Substitutions in a minibinder against endonuclease IV

An N-terminal methionine marked one end of the binding site on bacterial endonuclease IV, a DNA repair enzyme. In the starting model, the 78-residue binder gathered side chains around it and paired with the strand that followed. All structures and binding changes here came from computation, with nothing measured at the bench.

Target sequence: MLLGSHVSMSGKKMLEGSAIEAHEYGETTFMIYTGAPQNTRRKSIEDLNITKGHEVMEKYGLSNIVVHAPYIINIANTTKPETFNLGVDFLQQEIERTQAIGAKDIVLHPGAHVGAGVDAGINKIIEGLNEVLTNDNNVRIALETMAGKGTEIGSLV

Starting binder: MKLYRVKFFDENDKVVFDEIVDEDKVESIFLVPSPDVPEGYALVEIAPKSEEKRVIIPDGKIVPVKDVRKVRKEKIEL

Structure prediction before any mutation:
């Protein structure tokens, strides 16, 4: 069982700094944003310092990196197709960064309103997830909700 | 079945999370900031072992933590 928290990924060290911070906390895993959570601007994959990050992880026995998508992404938007399409496009790019980092999990706040039994927003989220979860990748999406006990959505993709 | 007692402590060594967890059913536990929780609180996300699914919904517990980076975590074998 892995214990972790959200660590910084910034400056020139990027993933190397993230792994060092997680080790300093005595953690065995960690979660990151791939850039600032307030926007969708991201460094190229070659600037994420992945090789040095992995060297630190191997040295200290860290594993199972989790990527958190920026919380400004909204794939539950049923009224503005442009906002939905931008969210899907960003998630496709975030999947590429997640795979390059060697992570398999992306945490997503799905949008303005998410919860069990909530109507049109859920259908839009399912539409967006079906667009980004393809046979070309093996990424898993964790839907971050406050609505209590987690459930599996086994009918998706 | 492999049981652990998992405790999280704030910067004042006050217990803010105390749960018995079955390692055969739980892959990871994360303490994270969340825009969905009130100020002065954080989210504990409990991820199940579910390698065959493309989408999961982790269990969530809200804990009173002002600064996520000052929380200590402890796993105790039972």
């Amino acid at each position: 069982m892995l214990l972790g928290s959200h660590v910084s990924m910034s400056g020139k060290k990027m993933l190397e700094g993230s792994a060092i911070e997680a080790h300093e906390y005595g953690e065995t895993t960690f979660m990151i944003y791939t850039g600032a959570p307030q926007n969708t601007r991201r460094k190229s994959i070659e600037d994420l310092n992945i090789t040095k990050g992995h060297e630190v992880m191997e040295k200290y026995g860290l594993s199972n990196i989790v990527v958190h998508a920026p919380y400004i992404i909204n794939i539950a938007n049923t009224t503005k197709p442009e906002t939905f399409n931008l969210g899907v496009d960003f998630l496709q790019q975030e999947i590429e960064r997640t795979q390059a980092i060697g992570a398999k999990d992306i945490v997503l706040h799905p949008g303005a309103h998410v919860g069990a039994g909530v109507d049109a927003g859920i259908n839009k989220i399912i539409e967006g997830l079906n667009e980004v979860l393809t046979n070309d990748n093996n990424v898993r999406i964790a839907l971050e909700t406050m609505a209590g006990k987690g459930t599996e959505i086994g009918s998706l993709v | 079945m492999k049981l652990y007692r998992v405790k999280f402590f704030d910067e004042n060594d006050k217990v803010v999370f105390d749960e018995i967890v079955d390692e055969d059913k739980v892959e990871s536990i994360f303490l994270v900031p969340s825009p969905d929780v009130p100020e002065g609180y954080a989210l504990v996300e409990i991820a199940p072992k579910s390698e065959e699914k493309r989408v999961i919904i982790p269990d969530g517990k809200i804990v009173p933590v002002k600064d996520v980076r000052k929380v200590r975590k402890e796993k105790i074998e039972l």

In round 1, with binder Pro48 changed to Arg, interaction with the target was predicted to be about the same. Neither residue held a steady target contact from this spot in the fourth strand, so the added charge had no evident partner. The starting design remained the running best.

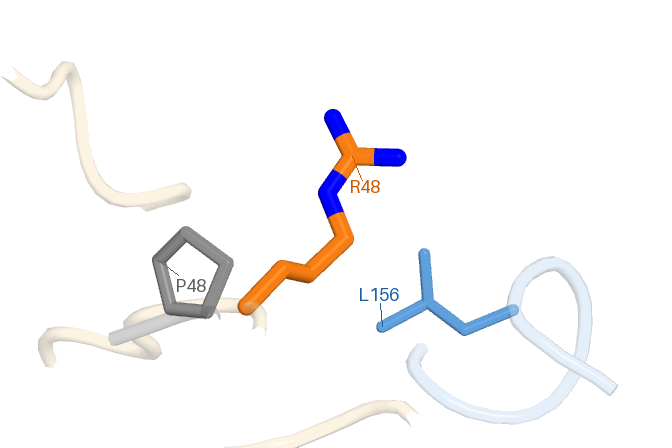
Pro48 to Arg near target Leu156, with the old side chain gray, the new one orange and target residues blue. These views use one predicted model apiece and draw its polar contacts as dashes; a bond that most other predictions lack is treated as absent in the text.

In round 2, Gly60 to Ile gave the binder an improved predicted affinity. Glycine, in the fifth strand, had only grazed target Gly148, whereas isoleucine packed against target Glu144 and Thr145. A branched hydrocarbon probably covered surface that glycine left bare, since even polar residues offer carbon atoms to pack against. Ile60 was carried forward.

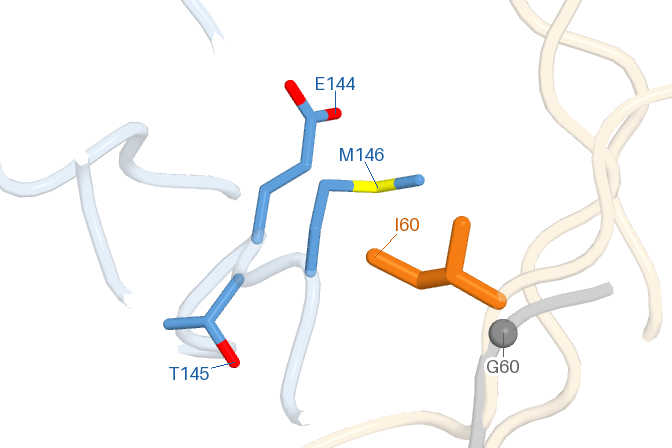
Gly60 to Ile, with target Glu144, Thr145 and Met146.

Round 3 tested Ile60 to Tyr: a probable impairment of predicted binding. The ring kept the contact with target Glu144 but not Thr145, and binder Val71 lost its hold on target Leu3 and Tyr25. The position seemed to suit a compact branched group better than a long, flat one. Ile60 stayed.

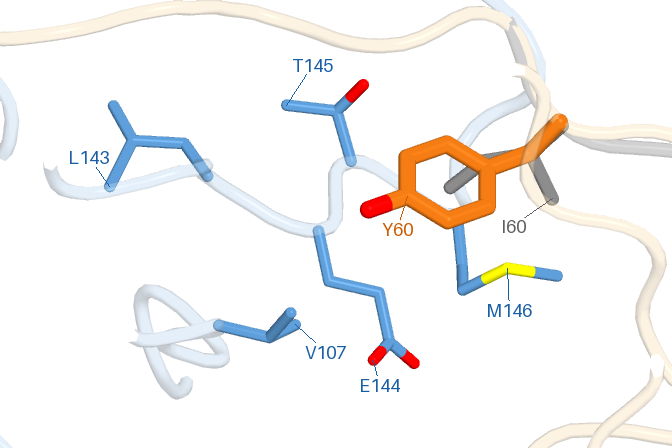
Ile60 to Tyr, with target Val107, Leu143, Glu144, Thr145 and Met146.

With Phe30 to Leu installed in round 4, the design was predicted to be a superior binder. From the third strand, which paired with the target, phenylalanine had touched target Gly4, Ser5, Thr29, Phe30, Met31 and Val66. Leucine kept Gly4, Phe30 and Val66, while binder Val68 gained packing on target Ser5. The smaller side chain may have let the surfaces settle together while still covering the hydrophobic patch. Leu30 joined the running best.

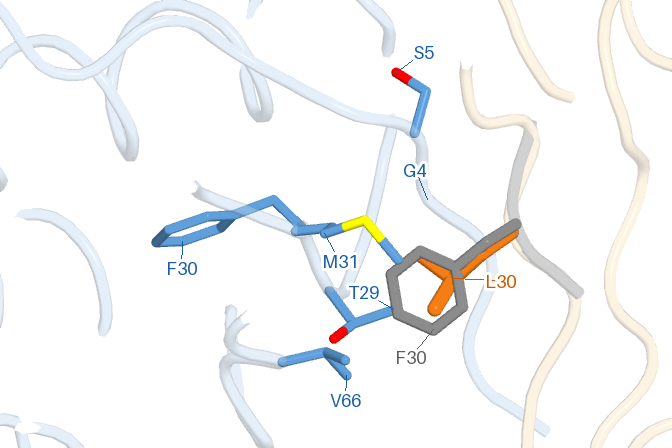
Binder Phe30 to Leu, with target Gly4, Ser5, Thr29, Phe30, Met31 and Val66.

Introduced in round 5, binder Leu31 to Lys was a large setback for predicted binding. Leucine had made backbone hydrogen bonds with target Gly4 and His6. The variant could not be placed on the target with confidence, so its contacts offered no explanation, though a charge within this strand pairing may have been hard to accommodate. Leu31 was retained.

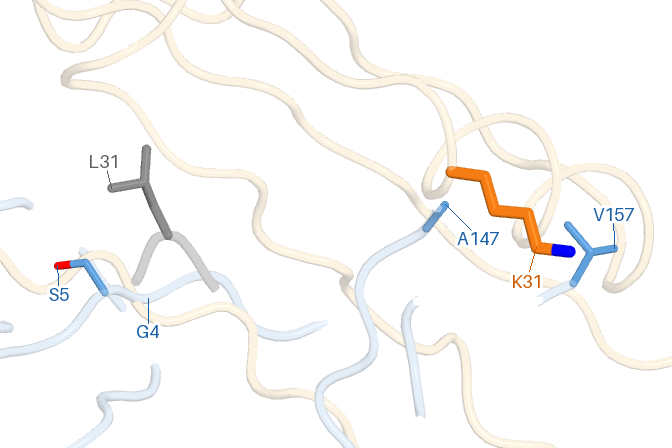
Leu31 to Lys, laid onto the earlier design's pose, with target Gly4, Ser5, Ala147 and Val157.

In round 6, Ile57 to Trp rendered the binder neither more nor less potent in the prediction. This loop residue went from brushing target Leu143 and Thr145 to packing on them, but binder Ile60 lost contact with target Glu144. The gain and loss may have cancelled, and the substitution was not kept.

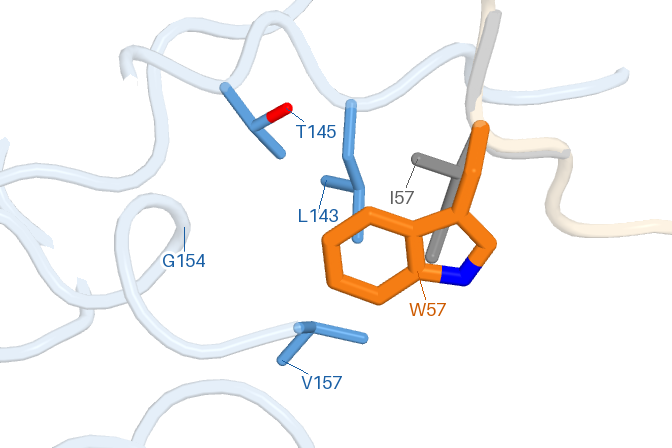
Ile57 to Trp, with target Leu143, Thr145, Gly154 and Val157.

Under the Leu30 to Ser variant of round 7, the modelled interaction was disfavoured. Serine still reached target Gly4 but let go of target Phe30 and Val66. Taken with round 4, this suggested that the patch needed a hydrophobic side chain of moderate size, and that serine was too short and polar. Leu30 stayed.

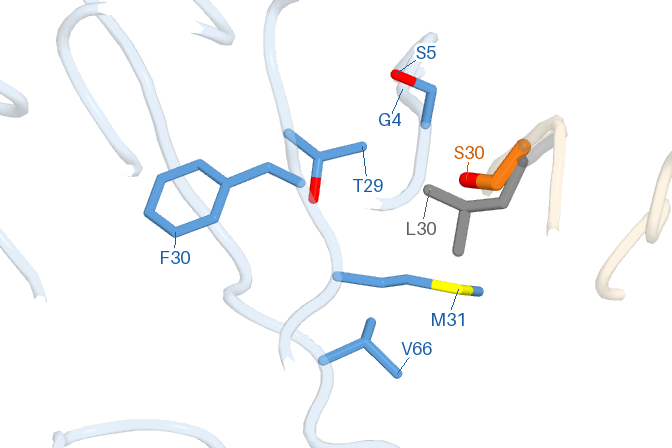
Leu30 to Ser, with target Gly4, Ser5, Thr29, Phe30, Met31 and Val66.

In round 8, binder Leu31 to Tyr gave a predicted affinity that was essentially conserved. Tyrosine preserved the backbone bonds to target Gly4 and His6 and packed on target Ser5, which binder Val68 ceased to touch. Its tolerance suggested that lysine's problem had been charge rather than bulk. The running best kept Leu31.

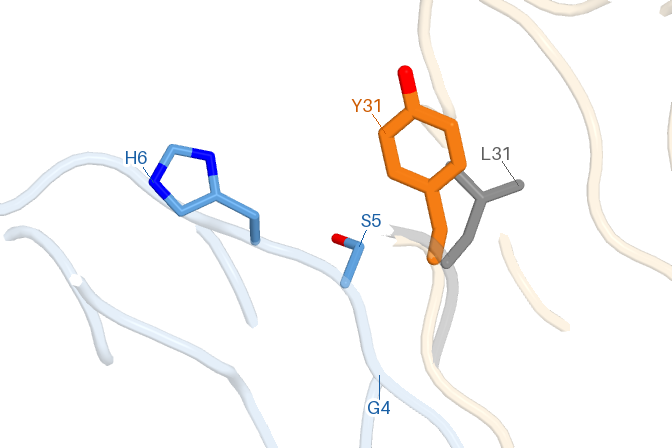
Leu31 to Tyr, with target Gly4, Ser5 and His6.

Round 9 tested binder Val71 to Gln: a probable loss of predicted affinity. Valine, in the sixth strand, had packed on target Leu3 and Glu27 and hydrogen-bonded to the backbone of target Tyr25. Glutamine merely skimmed Glu27. Its polar amide was presumably a poor neighbour for Leu3, and a new salt bridge from binder Lys73 to target Glu27 did not compensate. Val71 was retained.

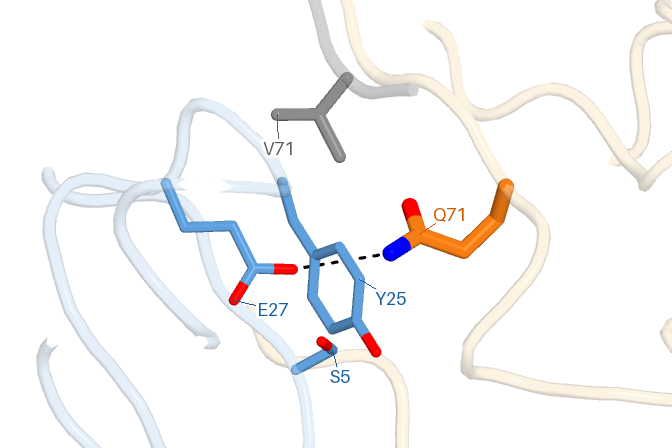
Val71 to Gln, with the old binder laid onto the new pose, beside target Ser5, Tyr25 and Glu27.

With Leu43 to Ser installed in round 10, the design was expected to be an inferior binder. Leucine had reached from the fourth strand to target Glu144 and Met146, while serine made only glancing contact with Met146. Losing this nonpolar cover probably loosened the fit, and binder Val71 also slipped from target Leu3 and Tyr25. Leu43 stayed.

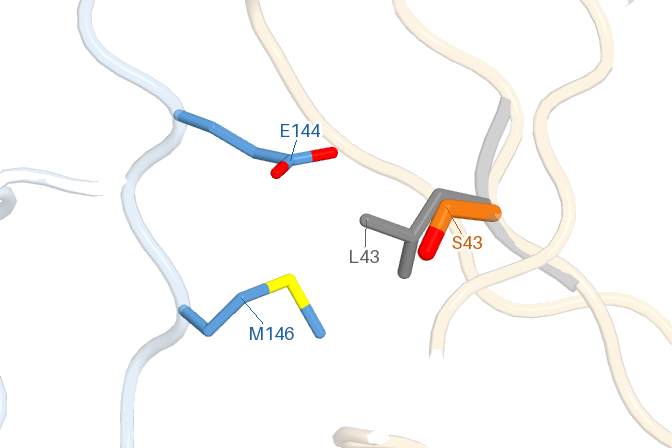
Leu43 to Ser, with target Glu144 and Met146.

Introduced in round 11, binder Val26 to Ala was a severe setback for computed binding. The loop valine had packed on target Met1, whereas alanine hardly reached Met1 or Leu2. Binder Val6 also lost target Leu3, and more distant contacts with target His109 and Asn138 lapsed. Valine's branches may have completed a hydrophobic cradle for the methionine that steadied the wider interface. Val26 was retained.

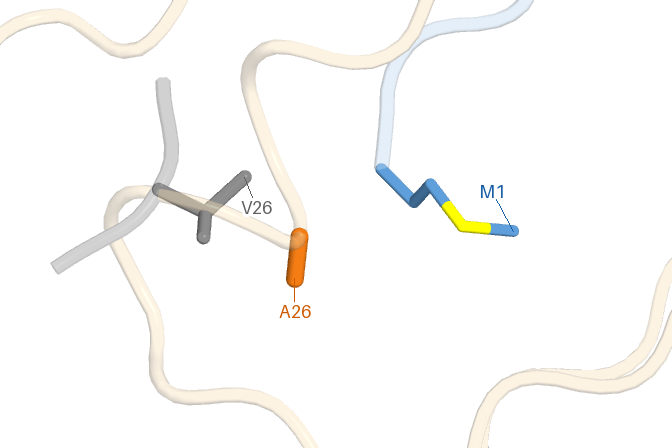
Val26 to Ala, with the old binder laid onto the new pose, beside target Met1.

In round 12, Ile57 to Ala left the binder about equally potent in the prediction. Both side chains lay only lightly against target Leu143 and Thr145. With tryptophan also neutral, size seemed to matter little here. Ile57 remained.

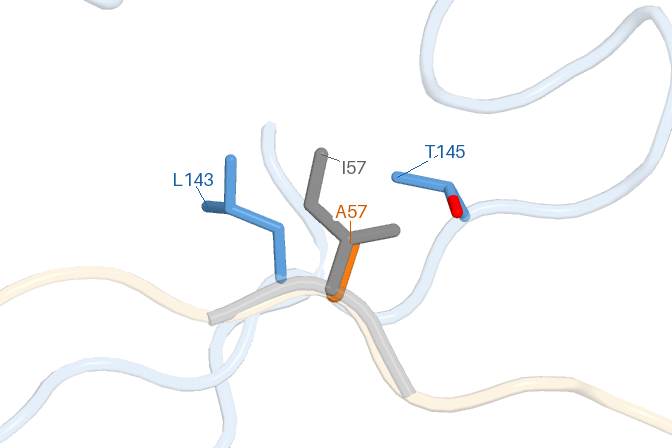
Ile57 to Ala, with target Leu143 and Thr145.

Under the Val68 to Ile variant of round 13, the predicted interaction was favoured. This binder loop residue packed on target Ser5 both before and after. The extra carbon may have filled the space more snugly, but the unchanged contacts did not explain the gain. Ile68 entered the running best.

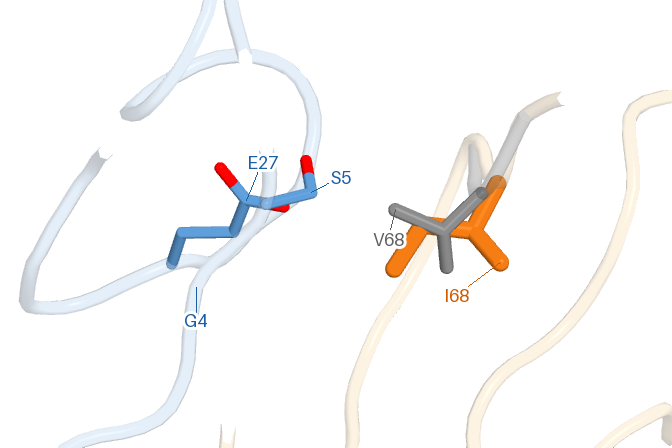
Val68 to Ile, with target Gly4, Ser5 and Glu27.

In round 14, binder Asp59 to Asn gave much the same computed affinity. Aspartate, in the fifth strand, had been at the fringe of target Gly148, Lys149 and Gly150, and asparagine made no lasting contact. The negative charge apparently contributed little despite the nearby lysine. The substitution was not adopted.

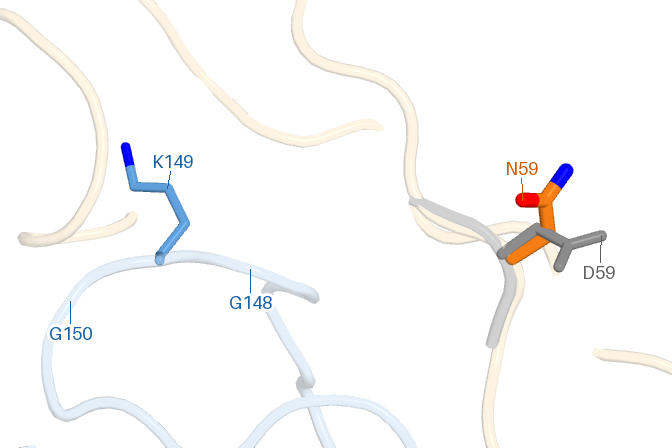
Asp59 to Asn, with target Gly148, Lys149 and Gly150.

Round 15 tested binder Lys70 to Tyr: a probable weakening of predicted binding. Lysine, in the sixth strand, had scarcely met target Tyr25. The new ring packed on it, as did binder Ile68, but binder Arg69 lost that contact. The rearrangement may have cost more than the aromatic packing supplied, though the cause was unclear. Lys70 stayed.

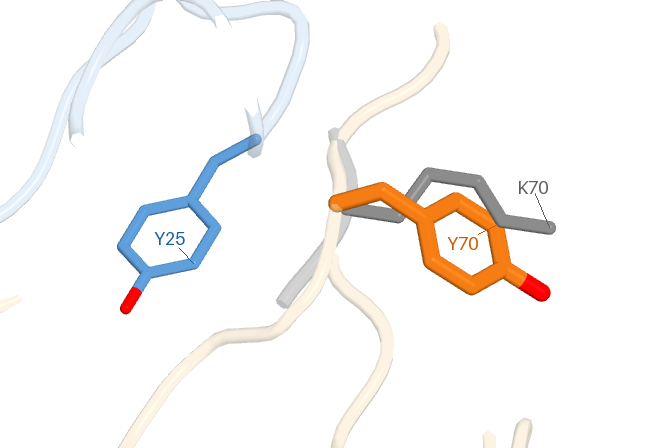
Lys70 to Tyr, with target Tyr25.

With Asp36 to Ala installed in round 16, the design was modelled as a roughly equivalent binder. The loop aspartate had hydrogen-bonded to target His109 and packed on it and target Met146. Alanine instead bonded through its backbone to target Lys149. The His109 bond therefore looked dispensable, perhaps because water competes for such polar groups. Asp36 remained.

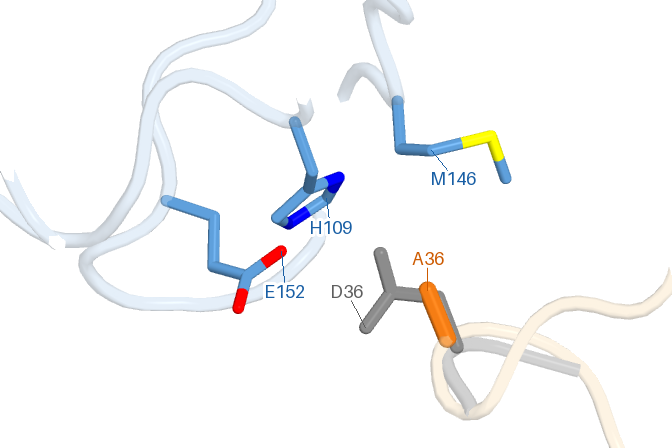
Asp36 to Ala, with target His109, Met146 and Glu152.

The overall best design combined Gly60 to Ile, Phe30 to Leu and Val68 to Ile. It was predicted to bind far better than the start, with a confidently modelled interface.

Final binder: MKLYRVKFFDENDKVVFDEIVDEDKVESILLVPSPDVPEGYALVEIAPKSEEKRVIIPDIKIVPVKDIRKVRKEKIEL

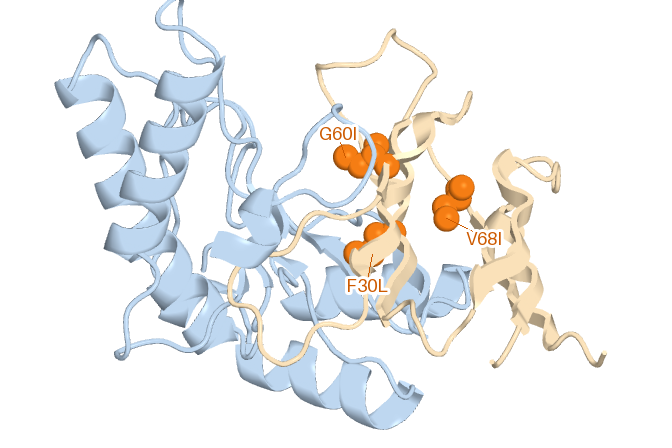
The final complex, with the target pale blue, the binder pale orange and the substituted side chains as orange spheres.

The predictions favoured a binder that paired its third strand with the target backbone at Leu2, Gly4 and His6 and surrounded this pairing with aliphatic side chains. Binder Val26 suited target Met1, Val71 suited target Leu3, Leu30 covered target Phe30 and Val66, and Ile68 met target Ser5. Binder Leu43 and Ile60 supplied nonpolar cover for target Glu144 to Met146. Binder Arg54 and Ile56 also bonded to the backbone at target Ile141 and Leu143, but were never varied.

The changes to avoid, by these predictions, were alanine at binder position 26, lysine at 31, polar replacements at 30, 43 and 71, and tyrosine at 60 or 70. Binder positions 36, 48, 57 and 59 tolerated the substitutions tried, as did 31 with tyrosine. Overall, the models favoured well-fitted, medium-sized hydrophobic side chains over added bulk.